Q: The target is bacterial large ribosomal subunit protein bL12: MADLTKLVDELSALTVLEAAELSKLLEEKWGVSAAAPVAVAAAPAAGAAAAPAEEQTEFTVVLAKAGDKKINVIKEIRGITGLGLKEAKDLVEGAPKTVKEGVNKDEAEKIKKLLEDNGASVEVK

The starting antibody Fv is: VH: EVQLVQSGAEVKKPGSSVKVSCKASGGSFRSHRMSWVRQAPGQGLEWMGVILLLIDSINYAQKFQGRVTITADESTSTAYMELSSLRSEDTAVYYCARAKGLNKPPDSWGQGTLVTVSS VL: NFMLTQPHSVSESPGKTVTISCTRSSGSIRNDPVQWYQQRPGSAPTTVIYEGNKRPSGVPDRFSGSIDSSSNSASLTISGLKTEDEADYYCQSADESLSILVFGGGTKLTVL

Co-folded model of the target and the binder:
Amino acid sequence: MADLTKLVDELSALTVLEAAELSKLLEEKWGVSAAAPVAVAAAPAAGAAAAPAEEQTEFTVVLAKAGDKKINVIKEIRGITGLGLKEAKDLVEGAPKTVKEGVNKDEAEKIKKLLEDNGASVEVK
Amino acid sequence: EVQLVQSGAEVKKPGSSVKVSCKASGGSFRSHRMSWVRQAPGQGLEWMGVILLLIDSINYAQKFQGRVTITADESTSTAYMELSSLRSEDTAVYYCARAKGLNKPPDSWGQGTLVTVSS
Amino acid sequence: NFMLTQPHSVSESPGKTVTISCTRSSGSIRNDPVQWYQQRPGSAPTTVIYEGNKRPSGVPDRFSGSIDSSSNSASLTISGLKTEDEADYYCQSADESLSILVFGGGTKLTVL
Repeated sequence: MADLTKLVDELSALTVLEAAELSKLLEEKWGVSAAAPVAVAAAPAAGAAAAPAEEQTEFTVVLAKAGDKKINVIKEIRGITGLGLKEAKDLVEGAPKTVKEGVNKDEAEKIKKLLEDNGASVEVK
Repeated sequence: EVQLVQSGAEVKKPGSSVKVSCKASGGSFRSHRMSWVRQAPGQGLEWMGVILLLIDSINYAQKFQGRVTITADESTSTAYMELSSLRSEDTAVYYCARAKGLNKPPDSWGQGTLVTVSS
Repeated sequence: NFMLTQPHSVSESPGKTVTISCTRSSGSIRNDPVQWYQQRPGSAPTTVIYEGNKRPSGVPDRFSGSIDSSSNSASLTISGLKTEDEADYYCQSADESLSILVFGGGTKLTVL
């Protein structure tokens, strides 16, 4: 396996994890400014918040089912997350499992499409 | 910056178990890897295992498979390492270490917990 | 899986340069990033080099790392050696297939 492929996988995974840290810092700031939590609080809000879809900046990607092409899904999970092979296998075989948290909408949809193209069932929350 | 604070030193008899805690303050707990590394007196560093709560992954070094149990409690941001069937050769300083990825160095180490196993 | 082999000890005089090797037993040294840790007695390890040749903030530039594919090894080089550099040094990589960490045996650096 080429060193460049591993480096790309590692950088991708760490960037996403660091993005999750950044999203949490922003939530702390917006929590002080009274921004509502995006997905969890939508139901009981008094309707004071702007439309939740416009305010949601952080998404969670869940692998609901691995499908019939587990090896391909494992490969994509390693690329998306930077997990080691054993960890990625455990994630895929243990579905449903969280793949990533704290990603923006465009990233979440790209991950969903990539995994679904390999036969997986994916939810974005 | 994250601080990792471990439980205090313990003296144990052979055949017993020890459970060392590692409490993280600051930063995201569930999205980081918490590894356990031990060091016997005068010896090198020895990796024991890791937990990553985000994906519910626990992985152990083969040498410790069957004797070590690593757990974590997200509500208290505390990781635990339990080592059973203790022997004198398990006398060591046990460290927790937090990292952002498999191929990343720890961004924080606990202060170490001395576990002494003697008759 | 693989092993990382380091010399048991090295020594050198203040002001001089020392190099500590870390040889990987199987698979390319380039397959997995190499970290280097310094450990003083009674203290937890600290990172002095990561990803083969990068320095964390606060680590003096007299610490450097390199990778040599022909000998399948990584090296930690400390120039302008100071007495406070006396410590144990560990290289570390990961076995990505097994998702485990691999440490070298450690090198005791003595500054005479």

A: All structures and binding outcomes here are computed predictions, not measurements.

Q: Numbering each chain sequentially, what does heavy-chain p.Ile55Gln do?

A: Ile55, in CDR-H2, rests against target Leu83 and Leu91. The mutant ranks lower than the starting design. No reliable pose emerges, but a polar amide may be a poor substitute for a hydrophobic side chain beside these leucines.

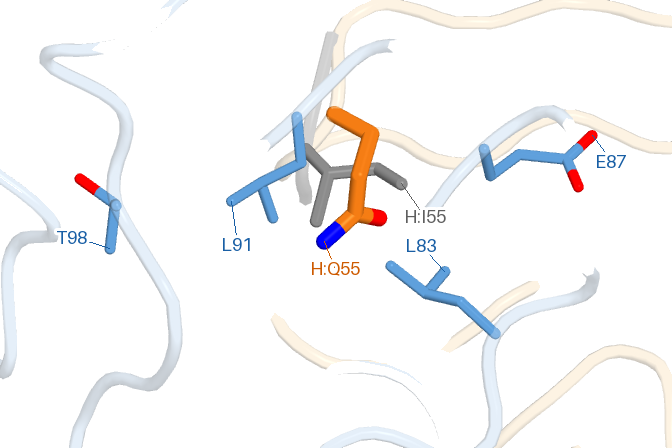
Heavy-chain p.Ile55Gln is shown with the old side chain gray, the new one orange, and target Leu83, Glu87, Leu91 and Thr98 blue. Dashes in these pictures mark polar contacts in a single prediction; the text follows the consensus of the predictions, so the two can differ.

Q: What about light-chain p.Asn31Tyr?

A: Asn31, in CDR-L1, has no consistent contact with the target. Tyrosine ranks lower and leaves the binding arrangement uncertain. The ring may be hard to accommodate, though the contacts offer no explanation.

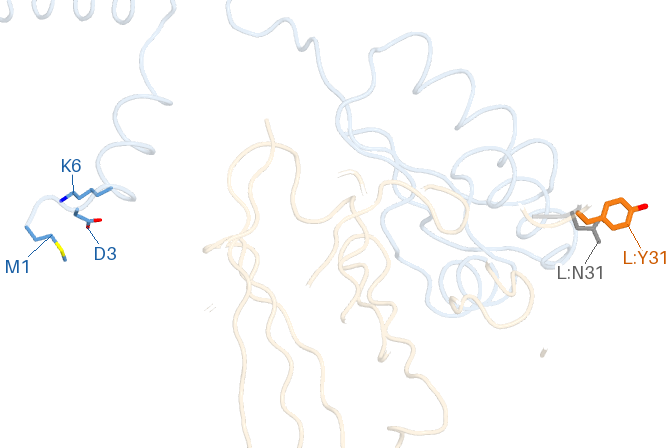
Light-chain p.Asn31Tyr appears with target Met1, Asp3 and Lys6.

Q: And heavy-chain p.Ser57His?

A: Ser57, in CDR-H2, only grazes target Glu87. This change ranks lower. The complex has no dependable pose, so what histidine does beside the acid remains unclear.

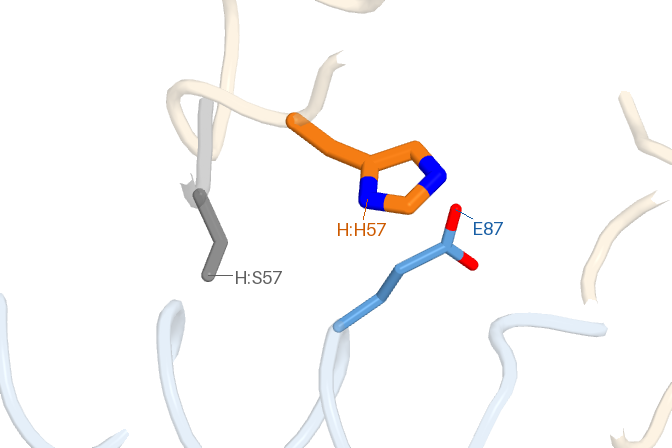
Heavy-chain p.Ser57His is drawn with target Glu87.

Q: How does light-chain p.Asn31Lys fare?

A: It replaces the same CDR-L1 asparagine, which lacks a steady target partner, and ranks about level with the incumbent. The pose moves, but lysine finds no lasting contact either. The position seems to tolerate a flexible, charged chain better than an aromatic ring. Asn31 stays.

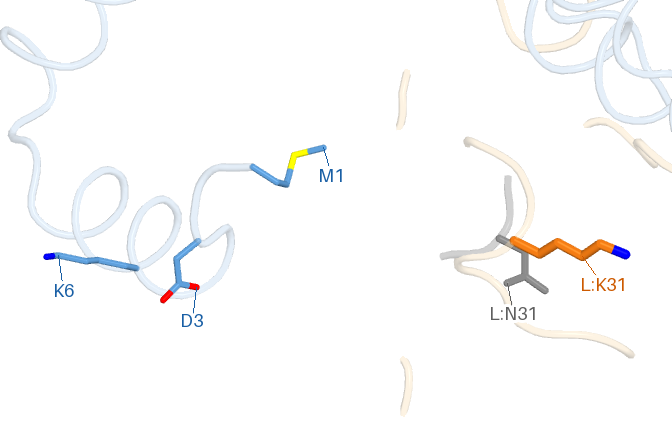
Light-chain p.Asn31Lys is shown with target Met1, Asp3 and Lys6.

Q: What happens with light-chain p.Arg30Lys?

A: This CDR-L1 arginine has no regular hold on the target. The ranking is essentially unchanged, and Arg30 remains. Lysine also stays unengaged and preserves the positive charge, which probably explains the indifference.

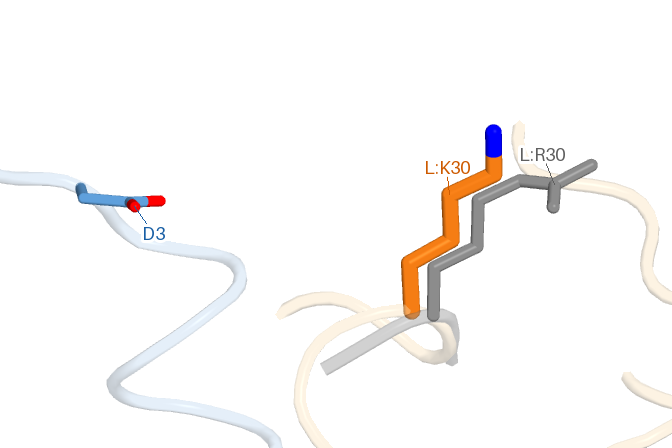
Light-chain p.Arg30Lys appears with target Asp3.

Q: And heavy-chain p.His32Tyr?

A: His32, in CDR-H1, makes no persistent target contact. The mutant roughly ties with the incumbent and is not kept. Tyrosine makes none either, so the larger ring apparently adds nothing to the interface.

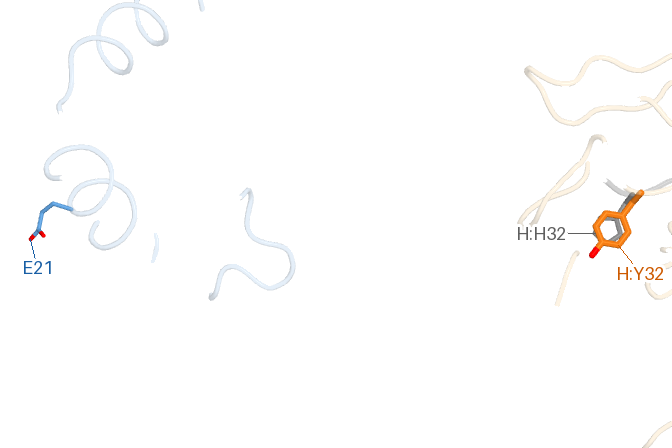
Heavy-chain p.His32Tyr is drawn with target Glu21.

Q: What does light-chain p.Asp32Tyr do?

A: Asp32, in CDR-L1, has no stable partner on the target. The change ranks lower, leaving the starting design as the incumbent. The mutant cannot be placed reliably, and the contacts do not reveal whether lost charge or added bulk is responsible.

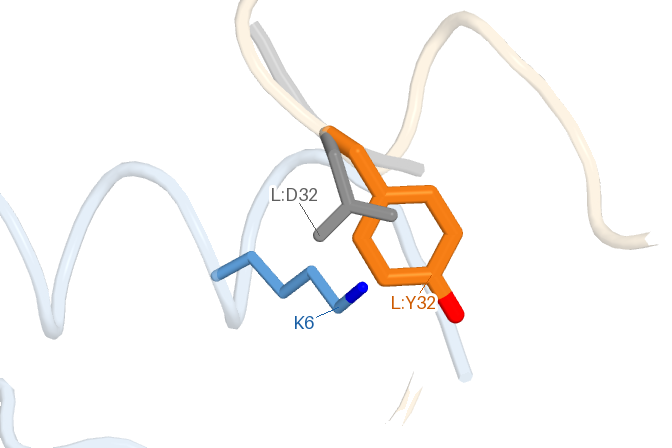
Light-chain p.Asp32Tyr is overlaid on the earlier pose with target Lys6.

Q: What about heavy-chain p.Ile55Gln/p.Ser57Tyr?

A: In CDR-H2, Ile55 lies against target Leu83 and Leu91, while Ser57 brushes Glu87. The pair ranks far higher and becomes the incumbent. In a shifted pose, Gln55 touches target Leu91 and makes a backbone hydrogen bond to Lys97. Tyr57 lies along target Glu87 and Asp90 and hydrogen-bonds to Lys86 and Asp90.

Tyrosine offers both a broad ring and a polar tip, which plausibly suits this charged helix. Since Gln55 alone ranks lower, the gain appears to need Tyr57, but whether tyrosine would suffice alone is unknown.

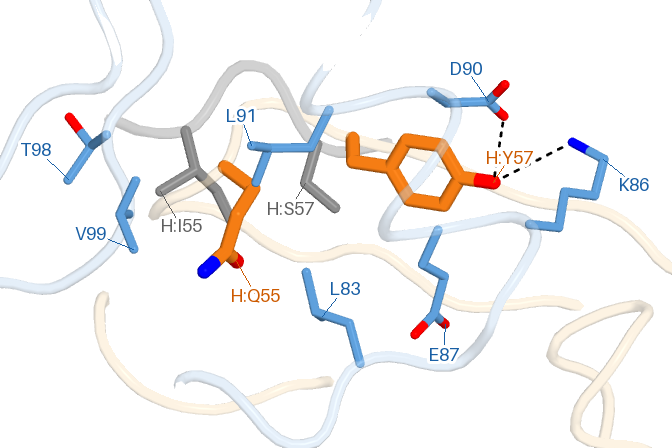
Heavy-chain p.Ile55Gln/p.Ser57Tyr is shown with target residues including Lys86, Glu87, Asp90 and Leu91.

Q: How does light-chain p.Ser99Tyr compare?

A: Ser99, in CDR-L3, hydrogen-bonds to the backbone of target Leu85, Lys86 and Glu87, and nestles against Glu87. Tyrosine ranks far lower. No trustworthy pose results. Serine's short reach probably lets its hydroxyl tuck against the helix backbone, whereas tyrosine carries its hydroxyl much farther out on a bulky ring.

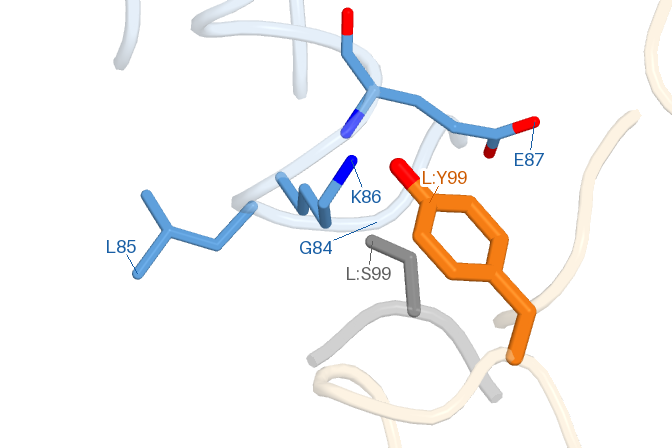
Light-chain p.Ser99Tyr appears with target Gly84, Leu85, Lys86 and Glu87.

Q: And heavy-chain p.Tyr57Arg?

A: Tyr57 leans on target Glu87 and Asp90, with hydrogen bonds to Lys86 and Asp90. With arginine the design ranks far lower, and its placement is unresolved. A positive charge might seem suited to those acids, but apparently cannot replace tyrosine's shape and bonding. Target Lys86 could also repel it.

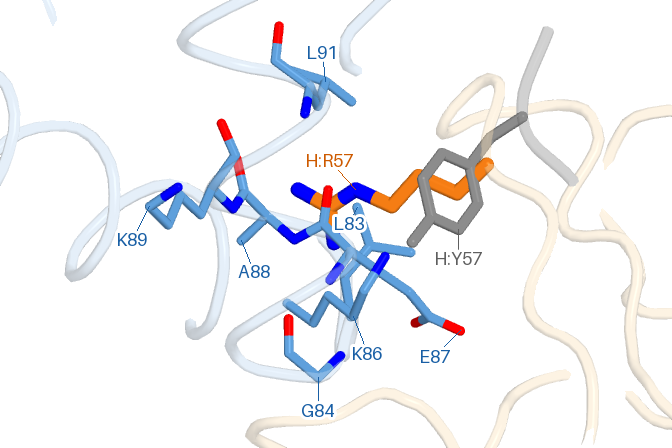
Heavy-chain p.Tyr57Arg is overlaid on the earlier pose with target residues including Lys86, Glu87 and Lys89.

Q: What comes of heavy-chain p.Leu54Val?

A: Leu54, in CDR-H2, sits against Thr98, Lys100 and Glu101 on a target strand. The mutant ranks higher, so valine is carried forward. Val54 keeps the contacts with Lys100 and Glu101. Heavy-chain Gln55 gains a hydrogen bond to the backbone of target Val99, and light-chain Glu96 gains one to that of target Leu85. The shorter side chain may let the loops settle closer.

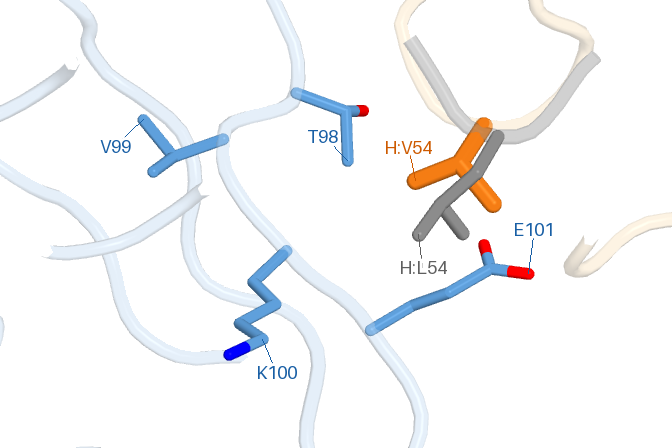
Heavy-chain p.Leu54Val is shown with target Thr98 through Glu101, the old binder overlaid on the new pose.

Q: What about heavy-chain p.Tyr57Ala?

A: The tyrosine still engages target Lys86, Glu87 and Asp90. Trimming it to alanine ranks far lower. Ala57 has no sustained target contact, and although light-chain Ser99 gains a hydrogen bond to the backbone of target Gly84, that seems too little to replace the ring and hydroxyl.

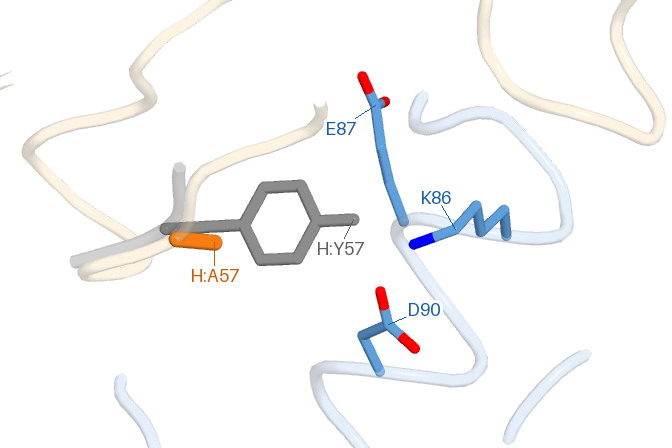
Heavy-chain p.Tyr57Ala is drawn with target Lys86, Glu87 and Asp90.

Q: And heavy-chain p.Leu52Pro/p.Arg98Lys?

A: Leu52, in CDR-H2, lightly touches target Leu83 and Glu87, while Arg98, in CDR-H3, has no steady contact. Together the changes rank far lower and yield no convincing pose. Proline restricts the backbone and could distort CDR-H2, while lysine could alter the support for CDR-H3. Neither can be singled out.

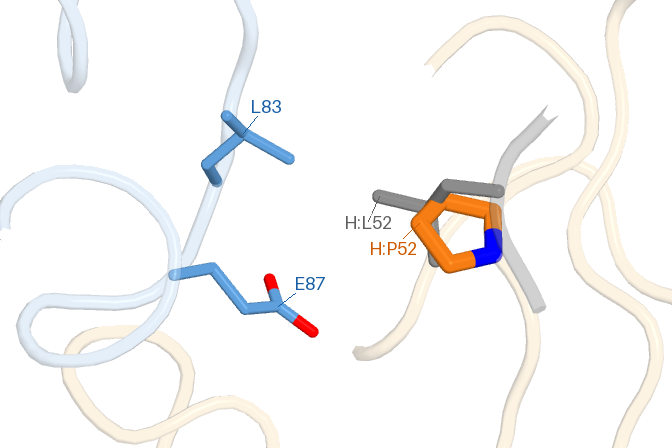
Heavy-chain p.Leu52Pro is overlaid on the earlier pose with target Leu83 and Glu87.

Q: How does light-chain p.Glu96Asp fare?

A: Glu96, in CDR-L3, forms a salt bridge with target Arg78, touches Gly84 and Leu85, and hydrogen-bonds to the Leu85 backbone. Aspartate ranks higher and joins the incumbent. It keeps the salt bridge and hydrogen bonds but gives up the packing, and light-chain Ser97 loses its backbone bond to target Lys86. A shorter acid may hold the same partners with less flexibility to lose, though the contacts alone do not explain the gain.

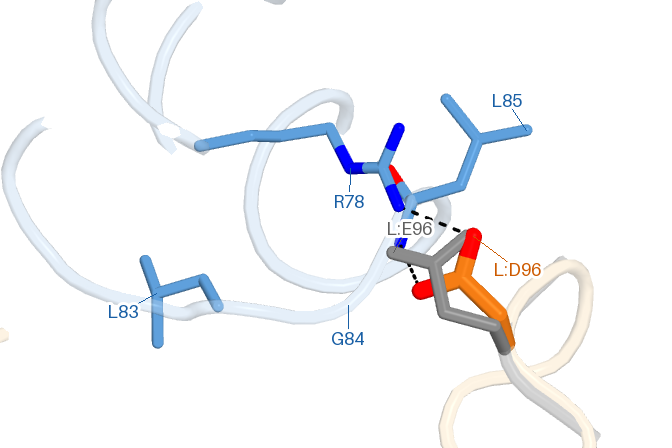
Light-chain p.Glu96Asp appears with target Arg78, Leu83, Gly84 and Leu85.

Q: What does heavy-chain p.Gln55Ile/p.Tyr57Thr do?

A: Gln55 touches target Leu91 and hydrogen-bonds to Lys97 and Val99. Tyr57 rests on target Glu87 and Asp90, bonding to the latter. This mutant ranks far lower and has no well-defined pose. Isoleucine lacks the amide, and threonine's hydroxyl probably falls short of Asp90, but their effects cannot be separated.

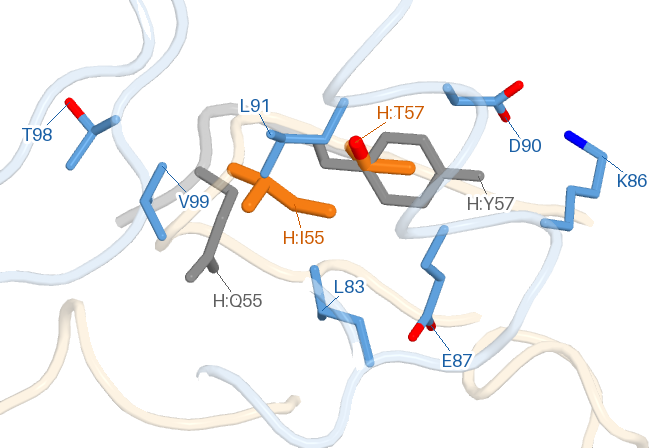
Heavy-chain p.Gln55Ile/p.Tyr57Thr is overlaid on the earlier pose with target residues including Glu87, Asp90, Leu91 and Val99.

Q: And light-chain p.Asp96Ser?

A: Asp96 pairs with target Arg78 and bonds to the Leu85 backbone. Serine ranks far lower. The pose shifts, and Ser96 retains only the backbone-to-backbone bond with Leu85, while light-chain Ser97 regains its bond to target Lys86. The carboxylate therefore looks important, probably serving both the arginine and the helix backbone.

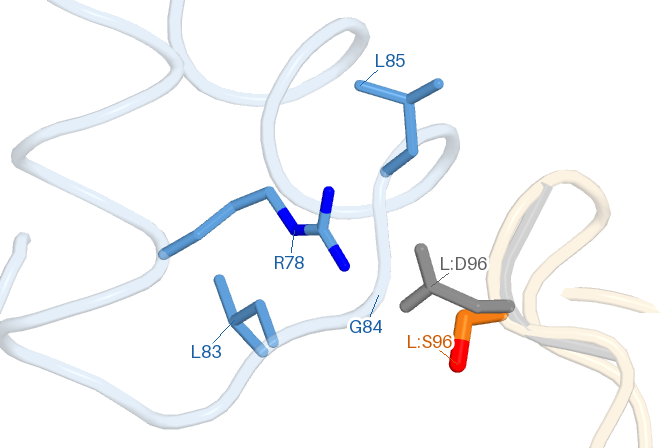
Light-chain p.Asp96Ser is drawn with target Arg78, Leu83, Gly84 and Leu85.

Q: What about heavy-chain p.Val54Leu/p.Tyr57Phe?

A: Val54 contacts target Lys100 and Glu101, while Tyr57 contacts Glu87 and Asp90. The combination ranks far lower. Leu54 now meets target Thr98 and Glu101, and Phe57 keeps only Glu87. Heavy-chain Asp56 loses its hydrogen bond to target Lys97, as does light-chain Ser99 to target Leu85. Heavy-chain Gln55 gains contact with target Leu83, and heavy-chain Leu102 a backbone bond with target Gly82.

Losing the hydroxyl that bonds to Asp90 plausibly hurts, but leucine already ranks lower than valine at position 54, so both changes may contribute.

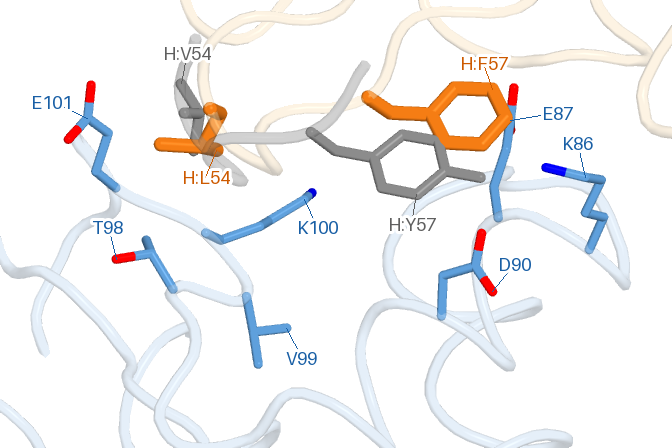
Heavy-chain p.Val54Leu/p.Tyr57Phe appears with target residues including Glu87, Asp90, Thr98, Lys100 and Glu101.

Q: Which design ranks highest overall?

A: It combines heavy-chain p.Leu54Val/p.Ile55Gln/p.Ser57Tyr with light-chain p.Glu96Asp. It ranks far higher than the start, and its interface is predicted with confidence.

Its sequence is: VH: EVQLVQSGAEVKKPGSSVKVSCKASGGSFRSHRMSWVRQAPGQGLEWMGVILLVQDYINYAQKFQGRVTITADESTSTAYMELSSLRSEDTAVYYCARAKGLNKPPDSWGQGTLVTVSS VL: NFMLTQPHSVSESPGKTVTISCTRSSGSIRNDPVQWYQQRPGSAPTTVIYEGNKRPSGVPDRFSGSIDSSSNSASLTISGLKTEDEADYYCQSADDSLSILVFGGGTKLTVL

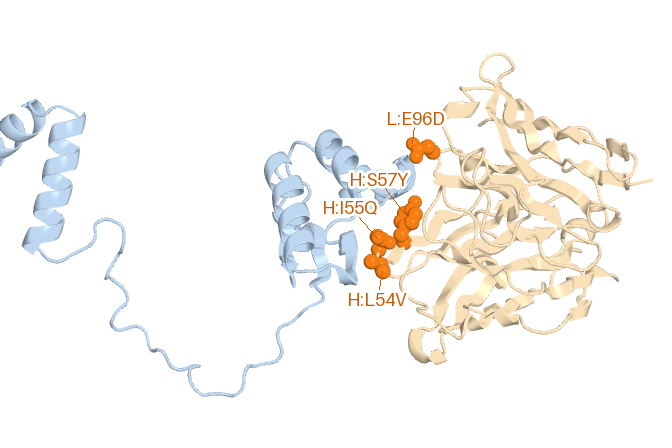
The whole complex shows the target in pale blue, the binder in pale orange, and side chains differing from the start as orange spheres.

Q: What does this target want from a binder?

A: The predictions favor an interface built mainly on CDR-H2 and CDR-L3. On the heavy chain, that means a compact valine at 54 against target Lys100 and Glu101, and tyrosine at 57 against Glu87 and Asp90. Alongside that tyrosine, glutamine at 55 can reach the target strand's backbone. Heavy-chain Arg30 and Arg33 form salt bridges with target Glu101 and Glu87, respectively, and heavy-chain Asp56 bonds to target Lys97, though these positions are untested.

On the light chain, the predictions favor a short acid at 96 for target Arg78 and a small hydroxyl side chain at 99 for the helix backbone. They disfavor removing that acid, replacing heavy-chain Tyr57, combining heavy-chain Pro52 with Lys98, or placing tyrosine at light-chain 31, 32 or 99.